# Shaping a nanobody against archaeal Cas2

The chemical problem at this site on the CRISPR-associated endoribonuclease Cas2 is to cover greasy and aromatic side chains on its β-strands while accommodating the charged and polar groups around them. The binder is a 119-residue nanobody. Every structure and outcome here is computed, and none has been confirmed by experiment.

Target sequence: MYVIIVYDVNVERVNQVKKFLRRYLTWIQNSVFEGELSEADLEEVKLGLSDIIDGSEDMVVIYRLPSNRSLKKDVLGIDKSCSSEII

Starting nanobody: EVQLVESGGGVVQPGGSLRLSCAASGSIRRIDASAWYRQAPGKQRELVALILRIGVTRSADSVKGRFTISRVNAKDTVYLQMNSLRPEDTALYYCYMLIYTSSGLFDYWGQGTLVTVSS

Predicted structure:
Amino acid sequence: MYVIIVYDVNVERVNQVKKFLRRYLTWIQNSVFEGELSEADLEEVKLGLSDIIDGSEDMVVIYRLPSNRSLKKDVLGIDKSCSSEII
Amino acid sequence: EVQLVESGGGVVQPGGSLRLSCAASGSIRRIDASAWYRQAPGKQRELVALILRIGVTRSADSVKGRFTISRVNAKDTVYLQMNSLRPEDTALYYCYMLIYTSSGLFDYWGQGTLVTVSS
């Protein structure tokens, strides 16, 4: 499946997130990675990100793009969606 | 309730252009993502292009360089500019949006607008 990952992570952890995601995905622009993942790789990515981020202040949004179905959105960490300034 | 209304479909010759539009109406707090899908006869529905709230876009390889997705946030409207149309682009085109409402985050689909590319 194809995924797009967008993150809002404190500066003290952002380089760790970028370094981790480069093992699986392609950097697109600031705070955005994308690429093809298996179900197993997506689980590894979620677990690894959970180990790096601070769930009380960081957010990672994962968009899953199935070819023939609606988009699916997963959020790791704090859901900042209620803020007009955040994804 | 939220409704999506598509327009801009029609019949066009190969090499022609069309602009599809899709307007969302109703109790909309925020549109998180918008996309166009298409379904040709006898085929599965496929993602054509998407645009995320943060401005990231993605297009299917089959339409890359020919189709452009864009939006106007003040109008809750997404567009698909389709250039250099080919017979294989003939399909029913569906608008899709992921929308925050007061009740939560839901996906919405339009009824589809038909695009026919024929000589």

Residues are numbered sequentially along each chain, without an antibody numbering scheme. Each step makes one or two replacements in the incumbent, the best design so far, and is compared with it.

## 1. L52W

The binder's L52, in CDR2, packs against the target's strand residues I4 and Y63, and this step replaces it with tryptophan. Computationally, the binder carrying L52W binds far less well than the incumbent. No reliable pose emerges, so new contacts cannot be assigned. The indole may be too bulky for the space that leucine fills.

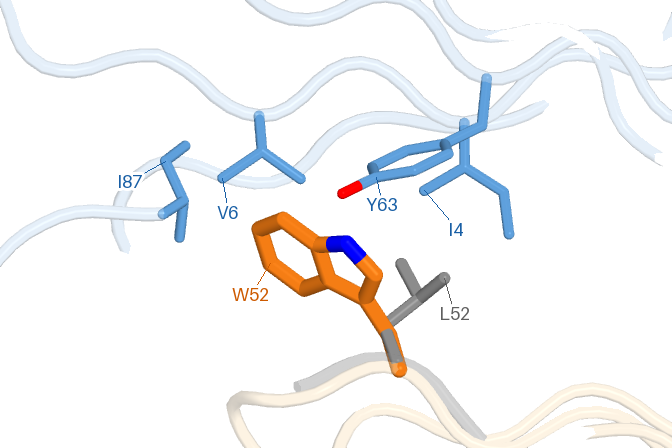
L52W laid onto the incumbent's pose near target I4, V6 and Y63, with the old side chain gray, the new one orange and target residues blue. Each close-up shows one of several predicted models, with close polar atoms joined by dashes; the text follows the consensus of the predictions, so the two can differ.

## 2. L50I and Y100L

The binder's L50, in CDR2, rests on target L65. Its Y100, in CDR3, hydrogen-bonds to target K73 and S81 and lies against S81. In silico, the affinity of the L50I/Y100L variant falls far below the incumbent's, and its placement is uncertain. Leucine cannot make tyrosine's side-chain hydrogen bonds, a plausible cost, though the branching of isoleucine could also matter.

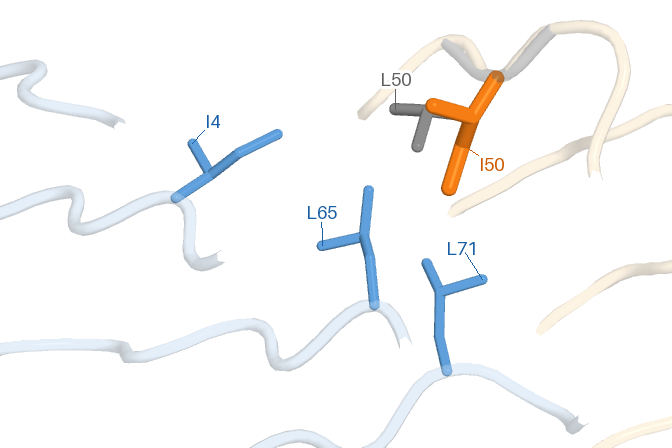
L50I superimposed on the incumbent's pose, with target I4, L65 and L71.

## 3. V56S and R58F

In the binder's CDR2, V56 touches target V32, while R58 packs against and hydrogen-bonds to target Y2 and forms a salt bridge with E34. What V56S and R58F do together is sharply reduce predicted binding. The model finds no convincing pose. Serine gives up a greasy contact and phenylalanine gives up polar ones, and either loss could be responsible.

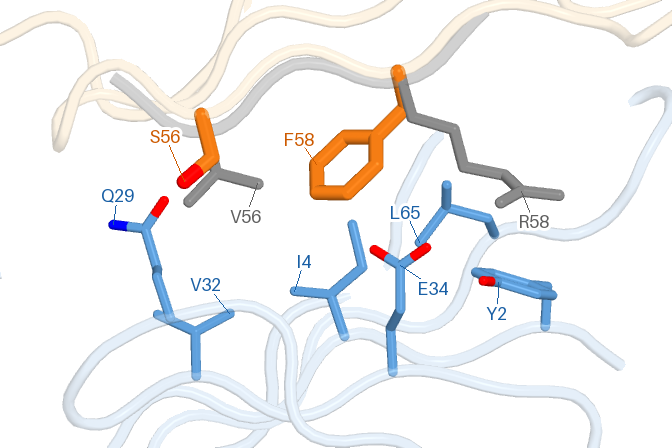
V56S and R58F laid onto the incumbent's pose near target Y2, V32 and E34.

## 4. L50V and R53G

Binder L50 contacts target L65, and R53, also in CDR2, hydrogen-bonds to the backbone of target S84 and I86. Our model suggests that L50V with R53G greatly enhances recognition of the target. Both replacements carry forward in the new incumbent.

V50 still reaches L65, while G53 makes no lasting contact. Binder D32, L47 and V56 gain packing against target Y63, S67 and I4, respectively, and binder D107 loses its hydrogen bond to target S70. Smaller side chains may let the nanobody settle more snugly on the strands, but neither replacement can be credited alone.

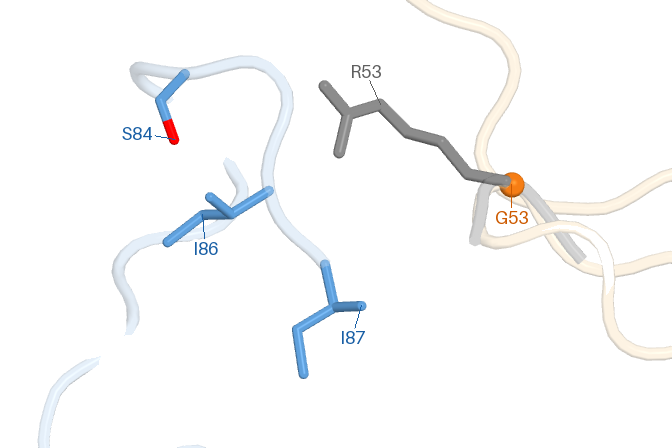
R53G beside target S84, I86 and I87.

## 5. I54V and R58I

The binder's I54, in CDR2, sits on target V6, and R58 retains its packing and hydrogen bond with target Y2. As a result of I54V and R58I, predicted affinity drops steeply. V54 only grazes V6, and I58 contacts target I4 instead of Y2. The new packing of binder D32 and L47 from step 4 also disappears. Weaker coverage of V6 and Y2 may both contribute.

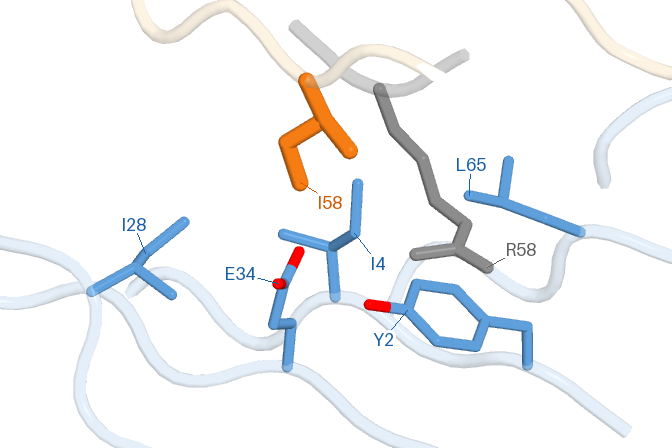
R58I among target Y2, I4, I28, E34 and L65.

## 6. L105S

Binder L105, in CDR3, just brushes target K73. As a variant of the incumbent, L105S is predicted to be a much weaker binder. Serine has no steady contact with the target. Binder D32 loses its hydrogen bond and packing with target Y63, and binder Y100 loses its hydrogen bond to K73. The leucine may therefore support neighboring contacts despite making so little contact itself.

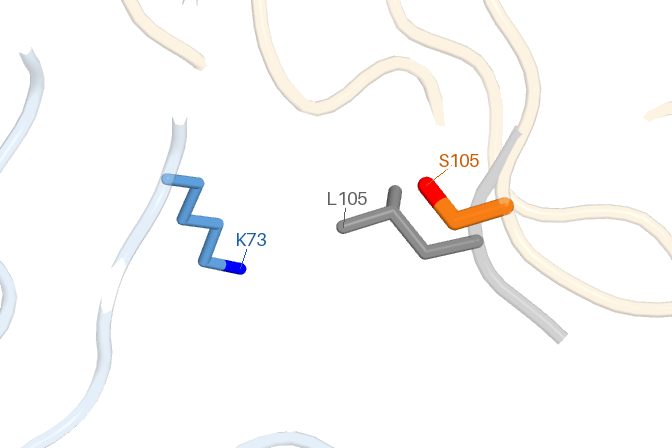
L105S next to target K73.

## 7. A33V and R58I

The binder's A33, in CDR1, makes only glancing contact with target Y63 and L71, while R58 engages target Y2. Computationally, the binder carrying A33V and R58I compares very unfavorably with the incumbent.

V33 packs against both Y63 and L71, and I58 against target Y2, I4, I28 and E34. However, the hydrogen bond from position 58 to Y2 is gone, as are binder Y37's bond to the target R69 backbone and binder D32's packing on target K73. The added packing apparently fails to compensate.

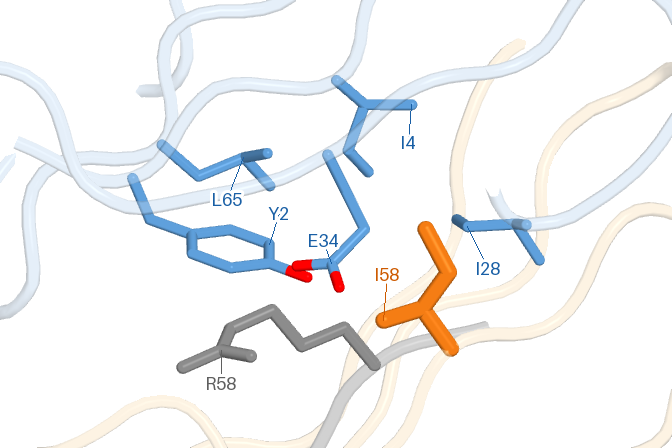
R58I with target Y2, I4, I28, E34 and L65.

## 8. R58I and Y100L

Binder R58 hydrogen-bonds to target Y2, and binder Y100 to target K73 and S81. In silico, the R58I/Y100L variant's affinity declines drastically relative to the incumbent's. No dependable pose is found. Losing polar contacts at two separate parts of the site is a likely reason, although the two effects cannot be separated.

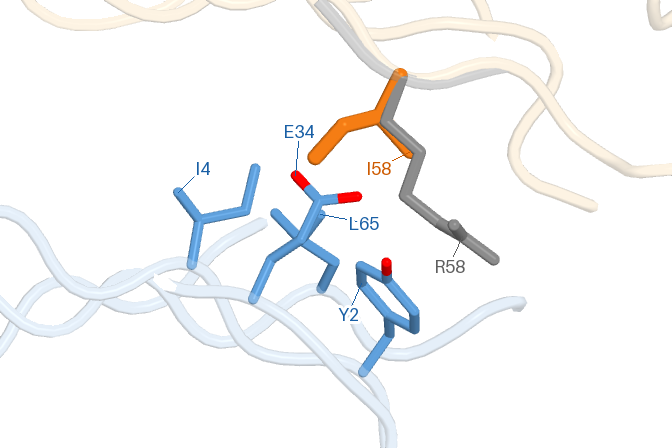
R58I superimposed on the incumbent's pose near target Y2, I4, E34 and L65.

## 9. I54D

Binder I54 makes a hydrophobic contact with target V6. What I54D does is cut predicted binding severely. Aspartate still lies against V6, and the backbone of binder G53 gains a hydrogen bond to target Y63, but binder V56 loses its packing on target I4. A carboxylate is costly to strip of water, and a valine side chain offers it no partner, which probably explains the decline.

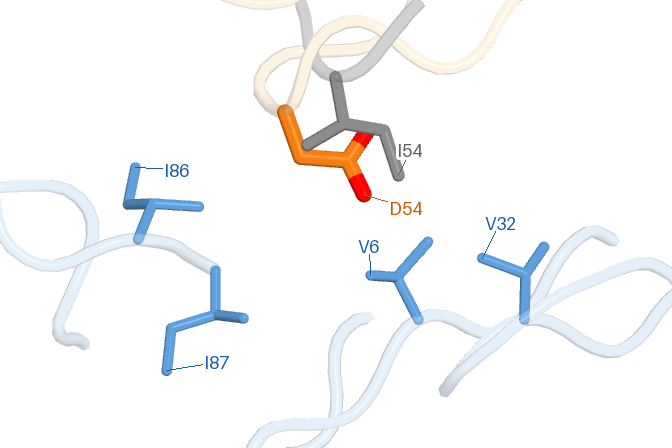
I54D near target V6, V32, I86 and I87.

## 10. L52F

Binder L52 still sits against target I4 and Y63. Our model suggests that L52F strongly hinders recognition of the target. The ring keeps both contacts and also reaches target L71, while binder V56 loses touch with I4. As with tryptophan, extra bulk may disturb the fit of the surrounding loop.

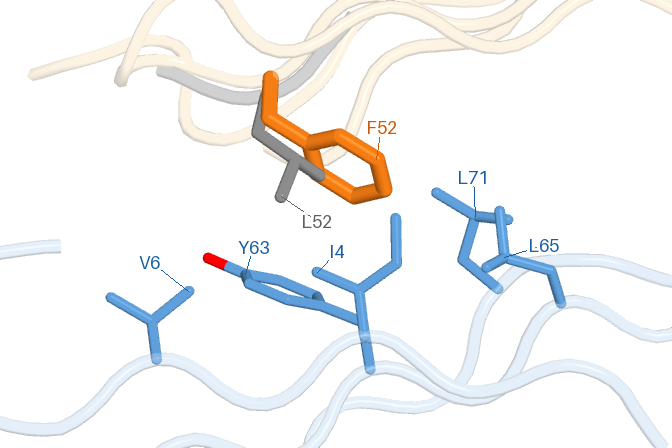
L52F among target I4, V6, Y63, L65 and L71.

## 11. L52M and Y96W

Binder L52 contacts target I4 and Y63. Binder Y96, in CDR3, packs against target S70 and L71 and hydrogen-bonds to the L71 backbone. With L52M and Y96W, computed affinity decreases greatly, and the pose is unresolved. Methionine lacks leucine's branched shape, and tryptophan is larger than tyrosine and has no hydroxyl, so either could spoil the fit.

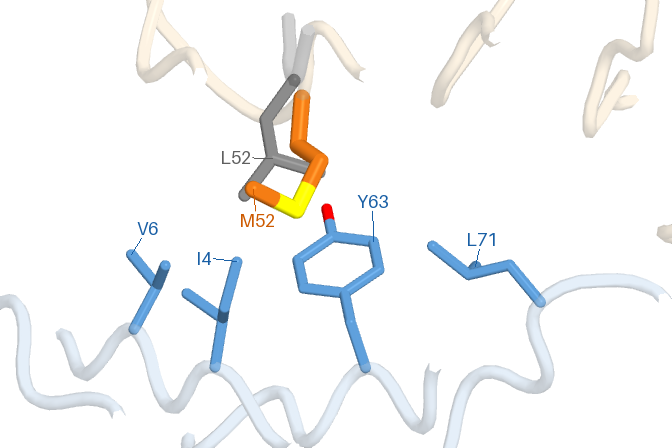
L52M laid onto the incumbent's pose with target I4, V6, Y63 and L71.

## 12. R30Q and L52F

The binder's R30, in CDR1, holds a positive charge near the target's positive K73, while L52 lies on target I4 and Y63. As a variant of the incumbent, R30Q/L52F is predicted to be a weaker binder.

Q30 hydrogen-bonds to the target S81 backbone and packs against C82. F52 keeps I4 and Y63, but binder V56 again loses I4. The decline is milder than with L52F alone, suggesting that glutamine recovers some ground, perhaps by removing charge repulsion.

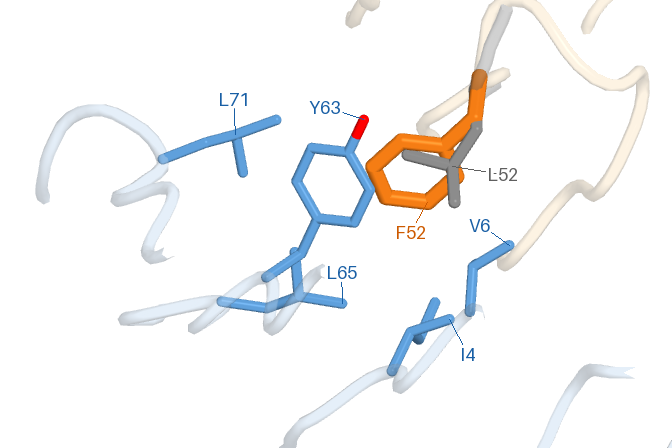
L52F beside target I4, V6, Y63, L65 and L71.

## 13. R30H and L52G

Binder R30 again starts near target K73, and L52 against target I4 and Y63. Computationally, the binder carrying R30H and L52G binds much more poorly than the incumbent, with no trustworthy pose. Glycine probably leaves a hole where leucine sat, so the result says little about histidine at position 30.

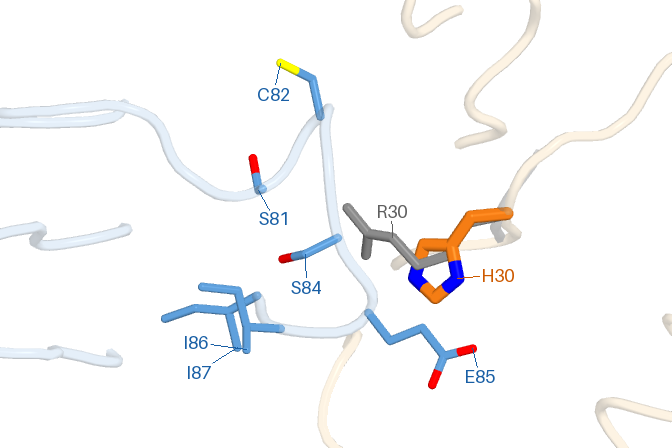
R30H superimposed on the incumbent's pose near target S81, C82, S84 and E85.

## 14. R58Y

Binder R58 lies against target Y2 and hydrogen-bonds to it. In silico, the R58Y variant's affinity improves over the incumbent's, and the replacement carries forward.

Y58 packs against target Y2 and L65, while binder L47 gains contact with L65 and binder V50 with target L71. The hydrogen bond to Y2 is lost, so it is evidently dispensable. A flat ring may span Y2 and L65 in a way isoleucine does not. The similar phenylalanine was tried only alongside V56S, so the role of the hydroxyl remains open.

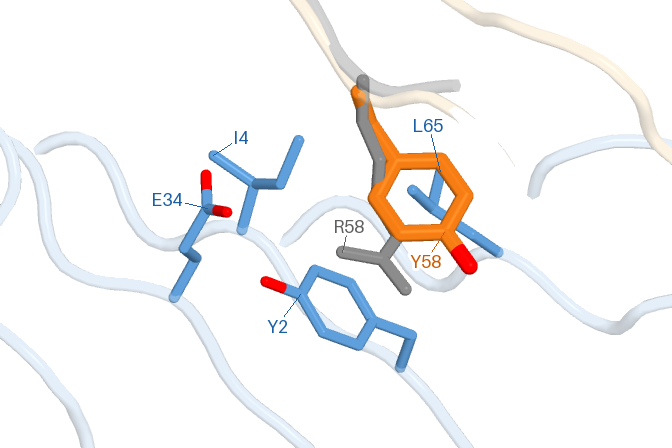
R58Y with target Y2, I4, E34 and L65.

## 15. R30L and T101I

In the current incumbent, binder R30 hydrogen-bonds to the target S81 backbone, and T101, in CDR3, has no persistent target contact. What R30L and T101I do together is boost predicted binding, and both carry forward.

L30 packs against target C82, as does binder R29, and binder Y100 gains a hydrogen bond to target D79. I101 makes no steady contact. A neutral side chain on C82 fits the hint from step 12, but an indirect effect of T101I cannot be excluded.

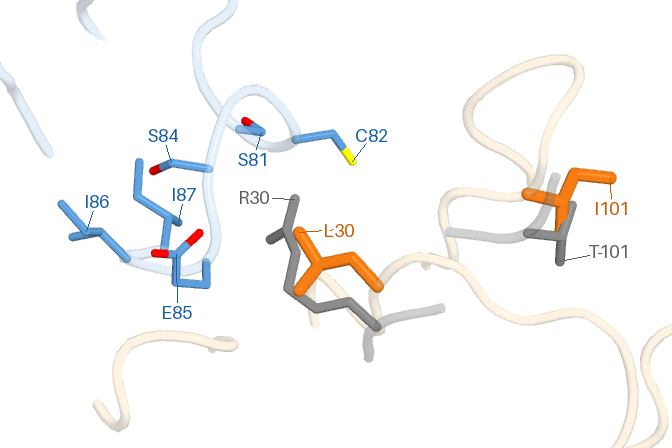
R30L and T101I, shown with target S81, C82, S84, E85, I86 and I87.

## 16. D32Y and Y100H

Binder D32, in CDR1, forms a salt bridge with target K73, hydrogen-bonds to Y63 and packs against both. Binder Y100 hydrogen-bonds to target K73, D79 and S81 and rests on S81 and C82. Our model suggests that D32Y with Y100H severely impairs recognition of the target. No credible pose remains. Tyrosine cannot supply the charge that pairs with K73, and the shorter histidine may not reach Y100's partners.

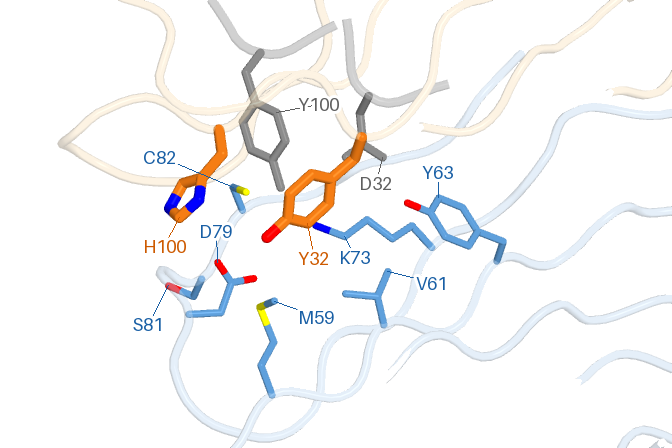
D32Y and Y100H laid onto the incumbent's pose near target Y63, K73, D79, S81 and C82.

## The best design

The best design comes from step 15 and carries R30L, L50V, R53G, R58Y and T101I. It has a confidently modelled interface and is predicted to bind far better than the starting nanobody.

Final sequence: EVQLVESGGGVVQPGGSLRLSCAASGSIRLIDASAWYRQAPGKQRELVAVILGIGVTYSADSVKGRFTISRVNAKDTVYLQMNSLRPEDTALYYCYMLIYISSGLFDYWGQGTLVTVSS

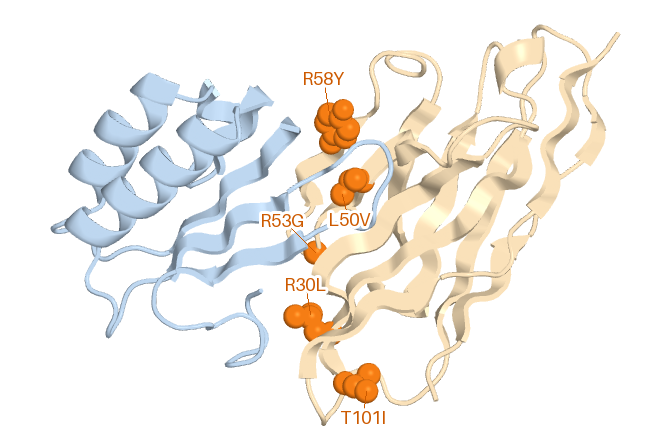
The whole final complex, with the target pale blue, the binder pale orange and side chains that differ from the start as orange spheres.

## What this target wants

On the target's strands, the predictions favor closely fitted hydrophobic side chains from CDR2: leucine at binder position 52 against I4 and Y63, isoleucine at 54 on V6, valine at 56 on I4 and V32, and tyrosine at 58 across Y2 and L65. The small V50 and G53 are favored as a pair.

Around target K73, D79 and S81, the predictions favor keeping the binder's acidic D32 and hydrogen-bonding Y100, although both were replaced only in combination with other changes. Binder L105 appears to support this network, and a neutral residue at binder position 30 seems to suit target C82. The target's loop from L65 to L71 is held by binder Y96 and the framework residues Y37, Q44, L47 and W109, the latter all untested.

The predictions argue against large aromatics at binder position 52, a carboxylate at 54 and serine at 105. Every variant with isoleucine at 58 also fares poorly, though always with a second replacement. Extra packing by a new side chain is a poor guide when its neighbors lose their own contacts.